Target, a DUF3892 domain-containing protein from Halobacteria: MTGWGDYAITAVQYNYDNTRIKQVKRKEVKPEILTNTRKIDRSTVVTSIESGNDYTTAFKNESSGKWQLGDEVHVLEVGGEMFIRTDQNDTEEDNLDNLPTF

Starting antibody Fv: VH: QVQLVQSGAEVKKPGASVKVSCKASGYTFTNRHFHWVRQAPGQGLEWMGRINEFYGYPKYAPRLQDRVTMTRDTSTSTVYMELSSLRSEDTAVYYCARNTGSRFEGMEVWGQGTTVTVSS VL: DVVMTQSPLSLPVTLGQPASISCKSSQSLDTLLVPNFLNWFQQRPGQSPRRLIYKASNRSSGVPDRFSGSGSGTDFTLKISRVEAEDVGVYYCMQLFTYPPTFGQGTRLEIK

A model of the two together, with the target as the first chain:
Amino acid sequence: MTGWGDYAITAVQYNYDNTRIKQVKRKEVKPEILTNTRKIDRSTVVTSIESGNDYTTAFKNESSGKWQLGDEVHVLEVGGEMFIRTDQNDTEEDNLDNLPTF
Amino acid sequence: QVQLVQSGAEVKKPGASVKVSCKASGYTFTNRHFHWVRQAPGQGLEWMGRINEFYGYPKYAPRLQDRVTMTRDTSTSTVYMELSSLRSEDTAVYYCARNTGSRFEGMEVWGQGTTVTVSS
Amino acid sequence: DVVMTQSPLSLPVTLGQPASISCKSSQSLDTLLVPNFLNWFQQRPGQSPRRLIYKASNRSSGVPDRFSGSGSGTDFTLKISRVEAEDVGVYYCMQLFTYPPTFGQGTRLEIK
């Protein structure tokens, strides 16, 4: 686990028109838990990923109370700008799929 | 369709280094991971490490980290694995493999393998 | 490291009969994080490995539906409902959740 740099994004706050992320809720991934929740800015997510940290979406199953890891979060360059995505679409938008918003 | 084509077989003496290449065809700008996996004769599979195509950050198997270097060249869609201070137990077929998105979906596309023989 | 233990290591099967391969992990792969990041690979003689199953139960594209994966936690199973001659080879499980990724030791499937 040490040196892996695993983080999970569990919620997202978009700008007014849902094209850019303002903030995310980030947790640290440990072998059996998600811990140390923080709100972090878009730029910190980009810098962290570009520094080699692994980011994954995570979704809470409300019935069981357990978390499921989703898809890898990556940064995609489109038209000279960096966008935060879980898919391979080159739309000029950030998109973290169906994460809850806050 | 993406294909991974690896460099040819190598024969090396103990103490030398080997650098194996793996070229991905038909695709250039990507956020995929390349893995290197080796297989000694008659043995199972051993994960050696991975490198992110876009950021170039490798992560190595702990027991190999002092001897292995993984790099990539985005302009040619080629990844490289270099293993130094070769020993006879490094004799193996070396594979590159690429995931197709999520790192959890593993190694969907595999190269043909590169035989490296280390003998005195 | 998470140790993946396969059984049996050698599996002779009559053509047309079912086959079952077990893979057990030394640590649970489904804790508060319930992802079954367990993959299965097939390696035919003289060939590169081929991914059969990912996330414990999802078949890769082009894999016949006679192959199925199941399991969770520490216990995972690969089943072949009706073995064909082309199924001869070595089968490996692999966990992708905990660093470093680790393979089972392999199960050699043969036609008897």
């Amino acid at each position: 686990m040490t040196g892996w740099g695993d983080y999970a994004i569990t919620a997202v706050q978009y700008n007014y028109d849902n094209t850019r992320i303002k903030q995310v809720k980030r947790k640290e991934v440990k072998p059996e838990i998600l811990t140390n929740t923080r709100k972090i800015d878009r730029s910190t997510v980009v810098t962290s990923i570009e520094s080699g940290n692994d980011y994954t979406t995570a979704f809470k199953n409300e019935s069981s109370g357990k978390w499921q890891l989703g898809d890898e979060v990556h940064v995609l360059e489109v038209g000279g700008e960096m966008f935060i995505r879980t898919d391979q679409n080159d739309t000029e938008e950030d998109n973290l799929d169906n994460l809850p918003t806050f | 369709q993406v294909q991974l084509v690896q460099s040819g077989a190598e024969v090396k003496k103990p103490g030398a280094s080997v650098k194996v290449s793996c070229k991905a065809s038909g695709y250039t700008f990507t956020n995929r991971h390349f893995h290197w996996v080796r297989q000694a004769p008659g043995q199972g599979l051993e994960w050696m490490g991975r490198i992110n195509e876009f950021y170039g950050y490798p992560k190595y198997a702990p027991r190999l980290q002092d001897r292995v270097t993984m790099t990539r060249d985005t302009s040619t869609s080629t990844v490289y694995m270099e293993l130094s201070s070769l020993r006879s137990e490094d004799t193996a077929v070396y594979y590159c493999a690429r995931n197709t998105g999520s790192r959890f979906e593993g190694m969907e596309v595999w190269g043909q393998g590169t035989t490296v023989t280390v003998s005195s | 490291d998470v140790v993946m233990t396969q059984s049996p290591l050698s599996l002779p099967v009559t053509l047309g009969q079912p086959a079952s391969i077990s893979c057990k992990s030394s640590q649970s792969l489904d804790t508060l994080l319930v992802p079954n990041f367990l993959n299965w690979f097939q390696q035919r003689p003289g060939q590169s490995p081929r991914r059969l199953i990912y996330k414990a139960s999802n078949r890769s594209s082009g894999v016949p539906d006679r192959f199925s994966g199941s399991g969770s936690g520490t216990d995972f199973t690969l089943k072949i409902s009706r073995v064909e001659a082309e199924d001869v080879g070595v089968y490996y499980c692999m966990q992708l959740f905990t660093y470093p990724p680790t393979f089972g030791q392999g199960t050699r499937l043969e036609i008897k």

The heavy chain initially covered the target's Ile49 to Asp54 and Glu72 to Val75 stretches, while light CDR-L1 lay against Pro31 to Leu34 and paired with the backbone of Trp67. Binder residues are marked heavy or light, unmarked ones belong to the target, and each chain is numbered sequentially. Every structure and outcome here was predicted, and none was measured.

Round 1 combined heavy Y27L, Y55D and R103K. Heavy Tyr27 had no lasting contact, heavy Tyr55 lay against Ile49 and Glu50 and hydrogen-bonded to the Val75 backbone, and heavy Arg103 touched Asp54. The variant underperformed the start in silico and could not be placed reliably. Swapping a ring for a carboxylate near Glu50 may have contributed.

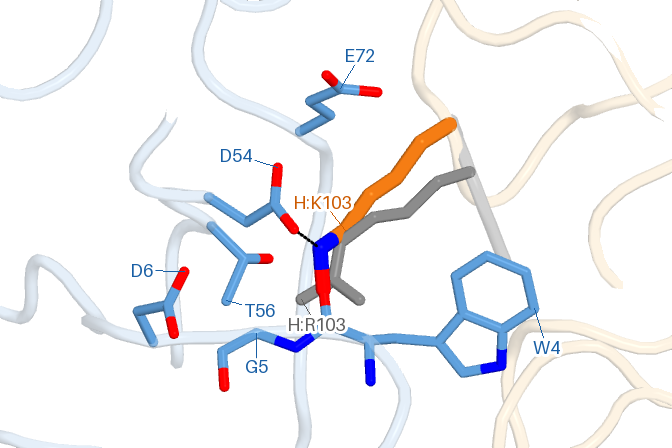
Heavy R103K near Trp4, Asp54 and Glu72, with the old side chain gray, the new one orange and target residues blue. These views use one predicted model apiece and draw its polar contacts as dashes; some don't hold up in repeat predictions, and the text doesn't count them.

Round 2 tried heavy R32Y and light L33N, whose original side chains touched Gln88 and Leu34 respectively. It underperformed too, leaving the binding mode uncertain. A polar amide was plausibly a poor neighbor for Leu34.

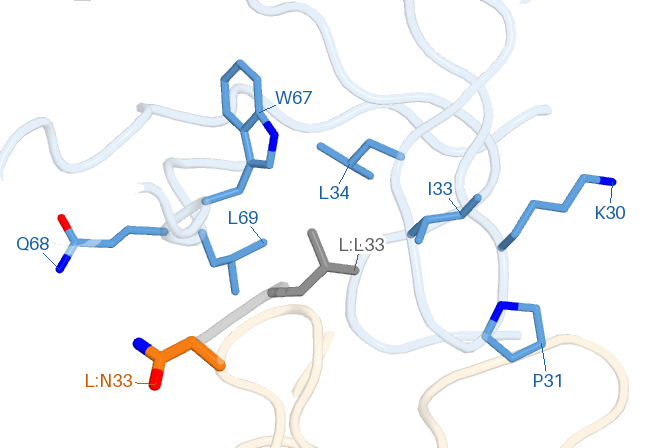
Light L33N near Ile33, Leu34 and Trp67.

In round 3, heavy Y55F removed the hydroxyl that reached Val75, and heavy K59M removed a salt bridge to Asp54. The pair underperformed, again without a dependable model of the complex. Either lost polar contact could have mattered.

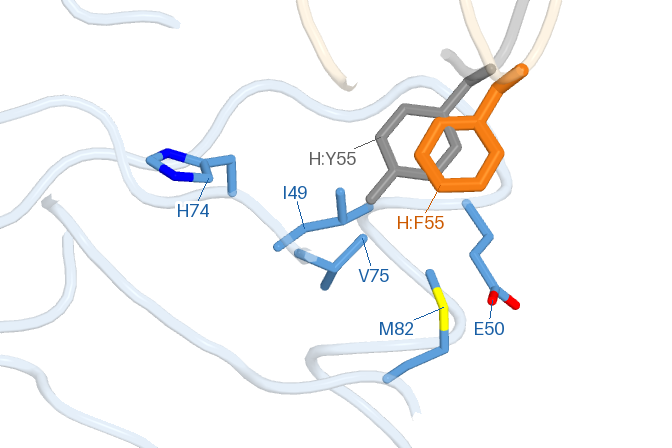
Heavy Y55F beside Ile49, Glu50 and Val75.

Round 4 introduced heavy R103F and F104H in CDR-H3, where the arginine had rested on Asp54 and the phenylalanine on Thr56 and Leu69. This design outperformed the start by a wide margin in silico and became the current lead. Heavy Phe103 nestled among Trp4, Gly5, Asp54, Tyr55 and Glu72, its backbone bonding to Glu72. Heavy His104 kept the old packing, reached Trp4 and hydrogen-bonded to Thr56. A broad ring beside a polar one apparently fitted this mixed surface well enough to offset losses elsewhere, including heavy Tyr55's bond to Val75.

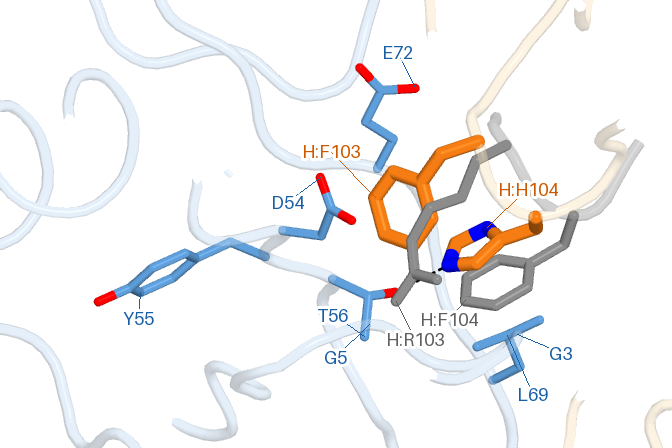
Heavy R103F and F104H among Asp54, Tyr55, Thr56, Leu69 and Glu72.

Round 5 reversed that pair with heavy F103R and H104F, and added light V34S. The valine had touched Lys66 and Gln68 while pairing its backbone with Trp67 and Leu69. The result greatly underperformed the current lead. The arginine covered less surface, the Thr56 bond vanished, and the serine only grazed the target, suggesting that both loops suffered.

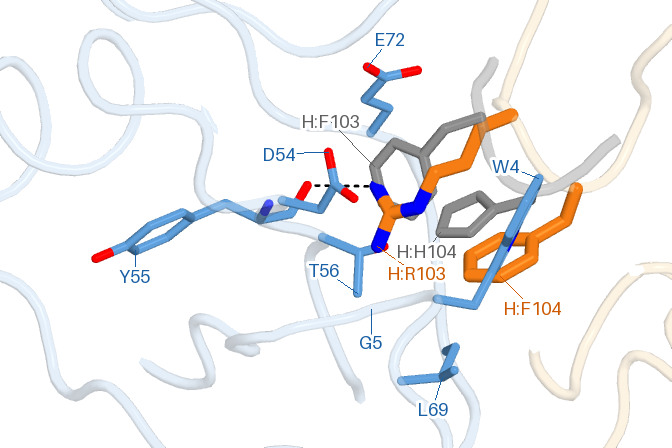
Heavy F103R and H104F near Trp4, Asp54, Thr56 and Leu69.

Round 6 brought heavy Y57A and F103P with light V34T, replacing a tyrosine on Ser51 and Gly52, the ring between Trp4 and Glu72, and the valine by Lys66. It underperformed. The threonine preserved the backbone pairing, but the alanine made only glancing contact and the proline touched just Glu72. Lost aromatic packing was a likely cost.

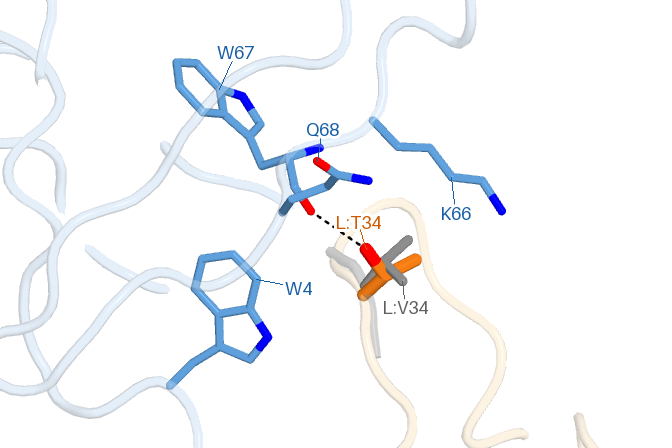
Light V34T beside Lys66, Trp67 and Gln68.

The same residues were replaced in round 7, by heavy Y57V and F103P with light V34P. This set underperformed badly. Heavy Val57 still covered Ser51 and Gly52, but heavy Pro103 reached only Met1 and Glu72, and light Pro34 lost steady contact. Proline lacks a backbone NH, which probably disrupted pairing with the Trp67 strand.

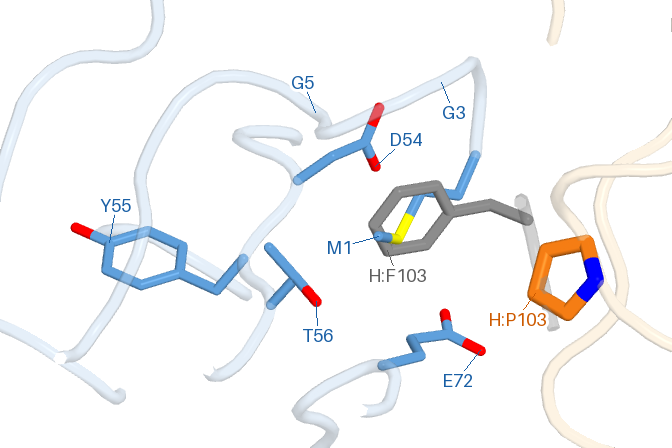
Heavy F103P near Met1, Asp54, Tyr55 and Glu72.

Round 8 made heavy N31H, Y57T and S102N. The asparagine had hydrogen-bonded to Glu72, the tyrosine had covered Ser51 and Gly52, and the serine had touched Glu72. The trio outperformed the current lead in silico and was carried forward. Heavy His31 lay against His74 and bonded to the Val75 backbone, heavy Asn102 added a bond to Asp71, and heavy Thr57 stayed on Ser51. Heavy Tyr55 also regained its Val75 bond. The benefit plausibly came from fuller hydrogen bonding along Asp71 to Val75.

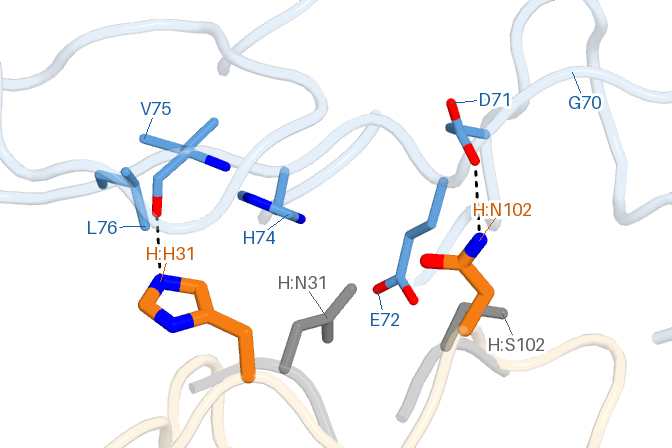
Heavy N31H and S102N alongside Asp71, Glu72, His74 and Val75.

Round 9 applied heavy F103R and H104F on their own. The phenylalanine had retained its broad packing, while the histidine touched Thr56 and Leu69 and bonded to the Gly3 backbone. The reversal underperformed by a large margin, even though heavy Arg103 formed a salt bridge with Glu72 and bonded to the Trp4 and Tyr55 backbones. Heavy Phe104 packed without hydrogen bonding. Matching the local acidity apparently could not make up for losing the phenylalanine and histidine together.

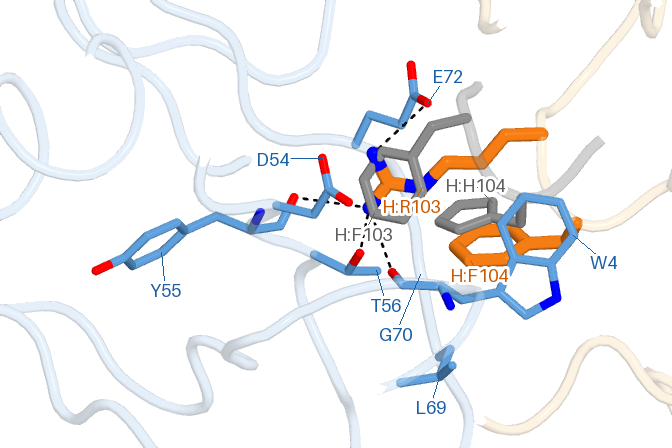
Heavy F103R and H104F with Trp4, Tyr55, Thr56 and Glu72.

Round 10 paired heavy H31N with light L33S. The histidine had engaged His74 and Val75, and the leucine had sat among Trp4, Glu32, Ile33, Leu34 and Trp67. In silico, the variant underperformed. Heavy Asn31 kept the Val75 bond without the His74 packing, and light Ser33 traded its cluster for a bond to the Trp67 backbone. Hydrogen bonds seemed insufficient to replace that packing.

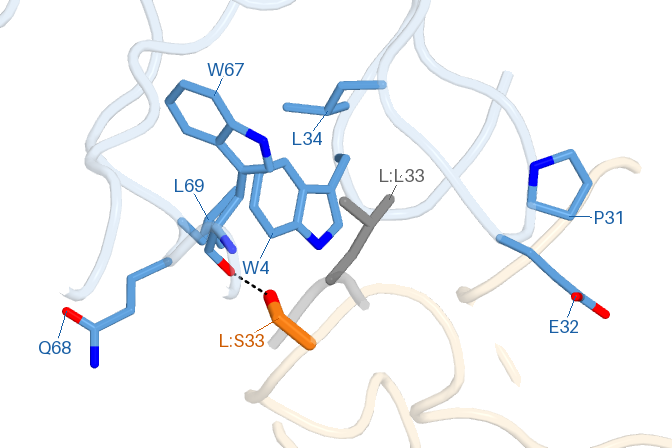
Light L33S among Trp4, Glu32, Leu34 and Trp67.

In round 11, heavy H31Q replaced the same histidine, and light V34H replaced the valine that touched Lys66 and paired with Trp67 and Leu69. The design underperformed severely. Heavy Gln31 stayed on His74 but missed Val75, while light His34 kept only the Trp67 pairing. Loosening the hold on two stretches of target backbone was the likely cause.

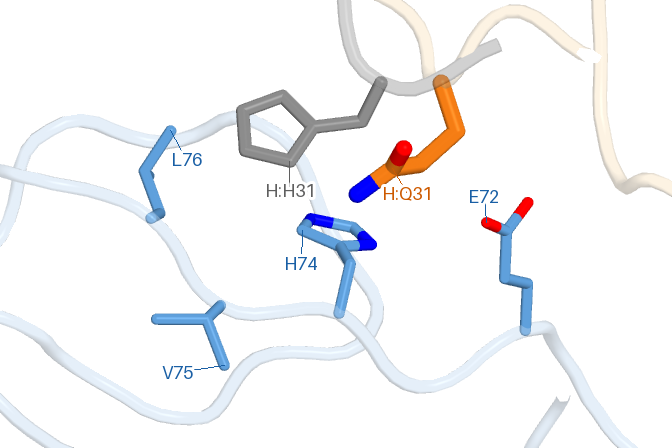
Heavy H31Q beside His74 and Val75.

Round 12 tested heavy R32Y and R50N with light L32K. The arginines had formed salt bridges with Glu72 and Asp54 respectively, and the leucine had touched Ile33 and paired with Glu32 and Trp67. This combination underperformed. The tyrosine found no stable partner, the asparagine merely brushed Met1, and the lysine retained only the Trp67 pairing. Removing positive charge opposite two carboxylates probably contributed.

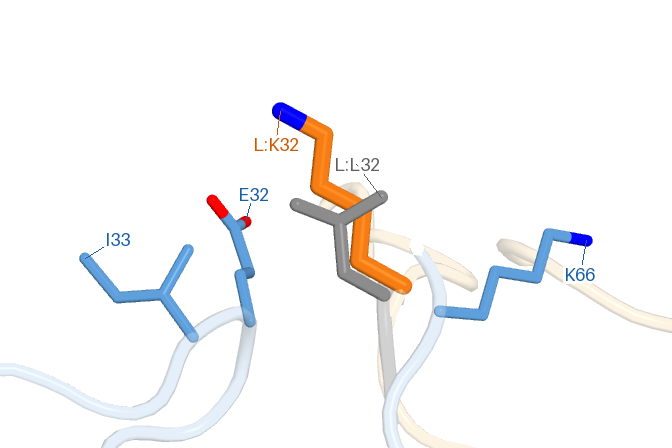
Light L32K near Glu32, Ile33 and Lys66.

Round 13 joined heavy H35K, at a histidine that skimmed Met1, with light V34Y, at the valine on Lys66. It underperformed the current lead. The lysine made no persistent contact, while the tyrosine kept the backbone pairing and leaned on Gln68 instead. These modest contact changes did not clearly explain the result.

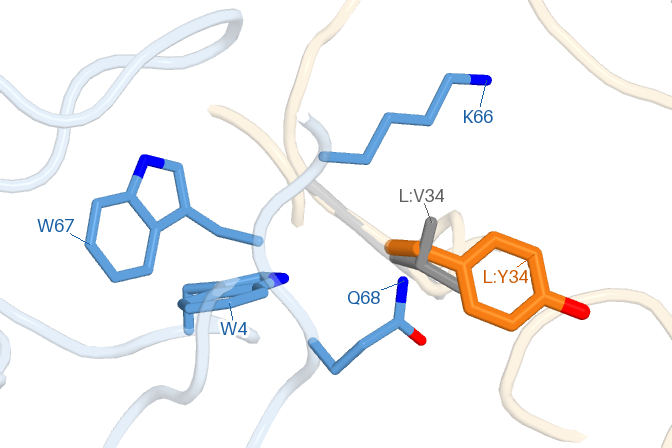
Light V34Y beside Lys66, Trp67 and Gln68.

Round 14 made light F37S and Y99F. The phenylalanine had contacted Gly3, Trp4 and Leu69, and the tyrosine Met1. Together the substitutions outperformed the current lead in silico, and both were kept. Light Ser37 had no steady contact, but light Phe99 paired with the Thr2 backbone and packed against Thr2 and Trp4. Removing one ring and making another less polar may have let the target's N-terminus settle against CDR-L3, though neither substitution was tested alone.

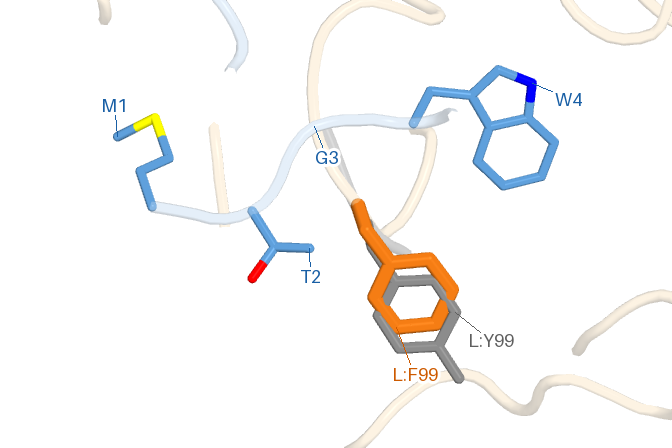
Light Y99F with Met1, Thr2, Gly3 and Trp4.

Round 15 combined heavy Y55F and N102S with light V34S. The tyrosine had bonded to Val75, the asparagine to Asp71 and Glu72, and the valine's backbone to Trp67. The variant underperformed sharply and gave no trustworthy binding geometry. Disturbing three separate anchors may have been too much.

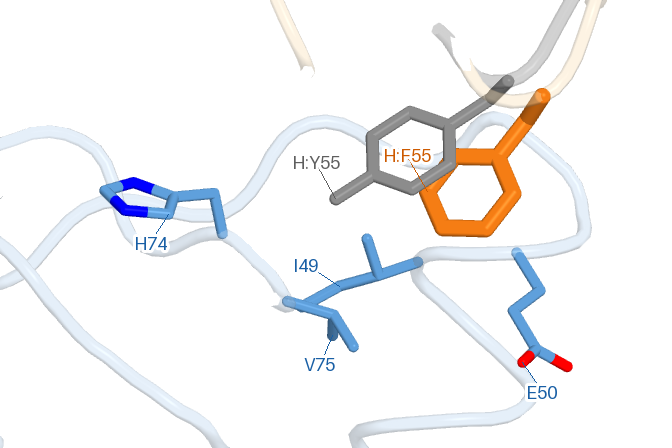
Heavy Y55F near Ile49, Glu50, His74 and Val75.

Round 16 took heavy N102S with heavy H104F, changing that same asparagine and a histidine that now touched Leu69 and bonded to the Gly70 backbone. It underperformed by a wide margin. Heavy Ser102 kept only a bond to the Glu72 backbone, and heavy Phe104 made just faint contact. Since heavy Phe103 remained, its polar neighbors appeared to matter in their own right.

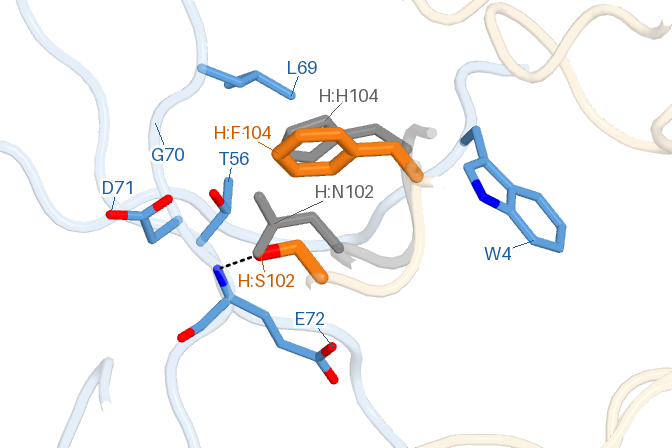
Heavy H104F and N102S near Leu69, Gly70, Asp71 and Glu72.

Round 17 paired heavy Y55F, at the tyrosine bridging Ile49, Glu50 and Val75, with light P101L, at a proline against Trp4. The design greatly underperformed, and its placement was unreliable. The missing hydroxyl was again a suspect, although leucine could also have crowded Trp4.

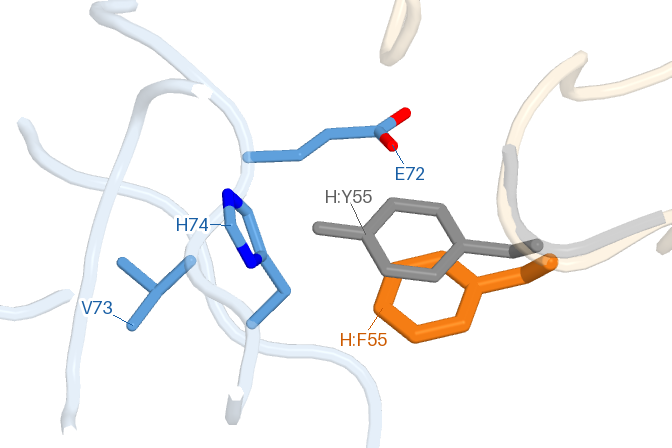
Heavy Y55F near Glu72, Val73 and His74, with the old binder laid onto the new pose.

The best design overall came from round 14 and far outperformed the start in silico. It carried heavy N31H, Y57T, S102N, R103F and F104H plus light F37S and Y99F, and its interface was modelled with confidence.

Final sequence: VH: QVQLVQSGAEVKKPGASVKVSCKASGYTFTHRHFHWVRQAPGQGLEWMGRINEFYGTPKYAPRLQDRVTMTRDTSTSTVYMELSSLRSEDTAVYYCARNTGNFHEGMEVWGQGTTVTVSS VL: DVVMTQSPLSLPVTLGQPASISCKSSQSLDTLLVPNSLNWFQQRPGQSPRRLIYKASNRSSGVPDRFSGSGSGTDFTLKISRVEAEDVGVYYCMQLFTFPPTFGQGTRLEIK

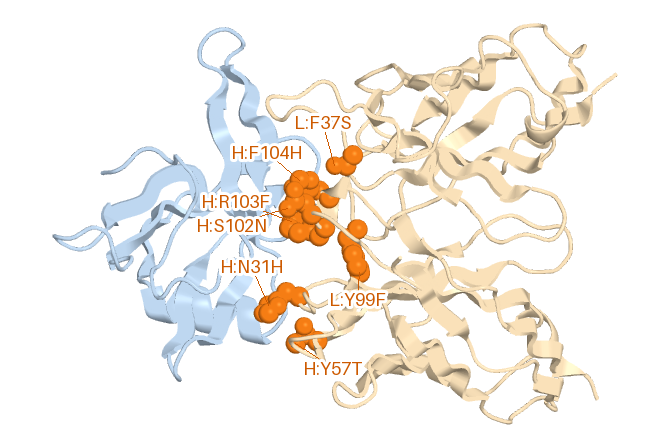
The whole final complex, with the target pale blue, the binder pale orange and side chains that differ from the start as orange spheres.

Taken together, the predictions favored an aromatic center with polar flanks: heavy Phe103 among Trp4, Tyr55 and Glu72, with heavy Asn102 and heavy His104 hydrogen-bonding along Gly70 to Glu72. Heavy His31 and heavy Tyr55 each supplied both a ring for packing and a bond to the Val75 backbone, while arginines at heavy 32 and 50 met Glu72 and Asp54. On the light chain, the preference was for leucine, leucine and valine at positions 32 to 34, combining aliphatic packing with backbone pairing to Trp67. A small residue at light 37 together with phenylalanine at light 99 suited the target's N-terminus.

The predictions argued against arginine or proline at heavy 103, phenylalanine at heavy 104, polar residues at light 33 and every tested replacement of light Val34. Each variant lacking heavy Tyr55 also lost a reliable predicted binding mode. Because substitutions always came in groups, these preferences were firmer for combinations than for any single residue.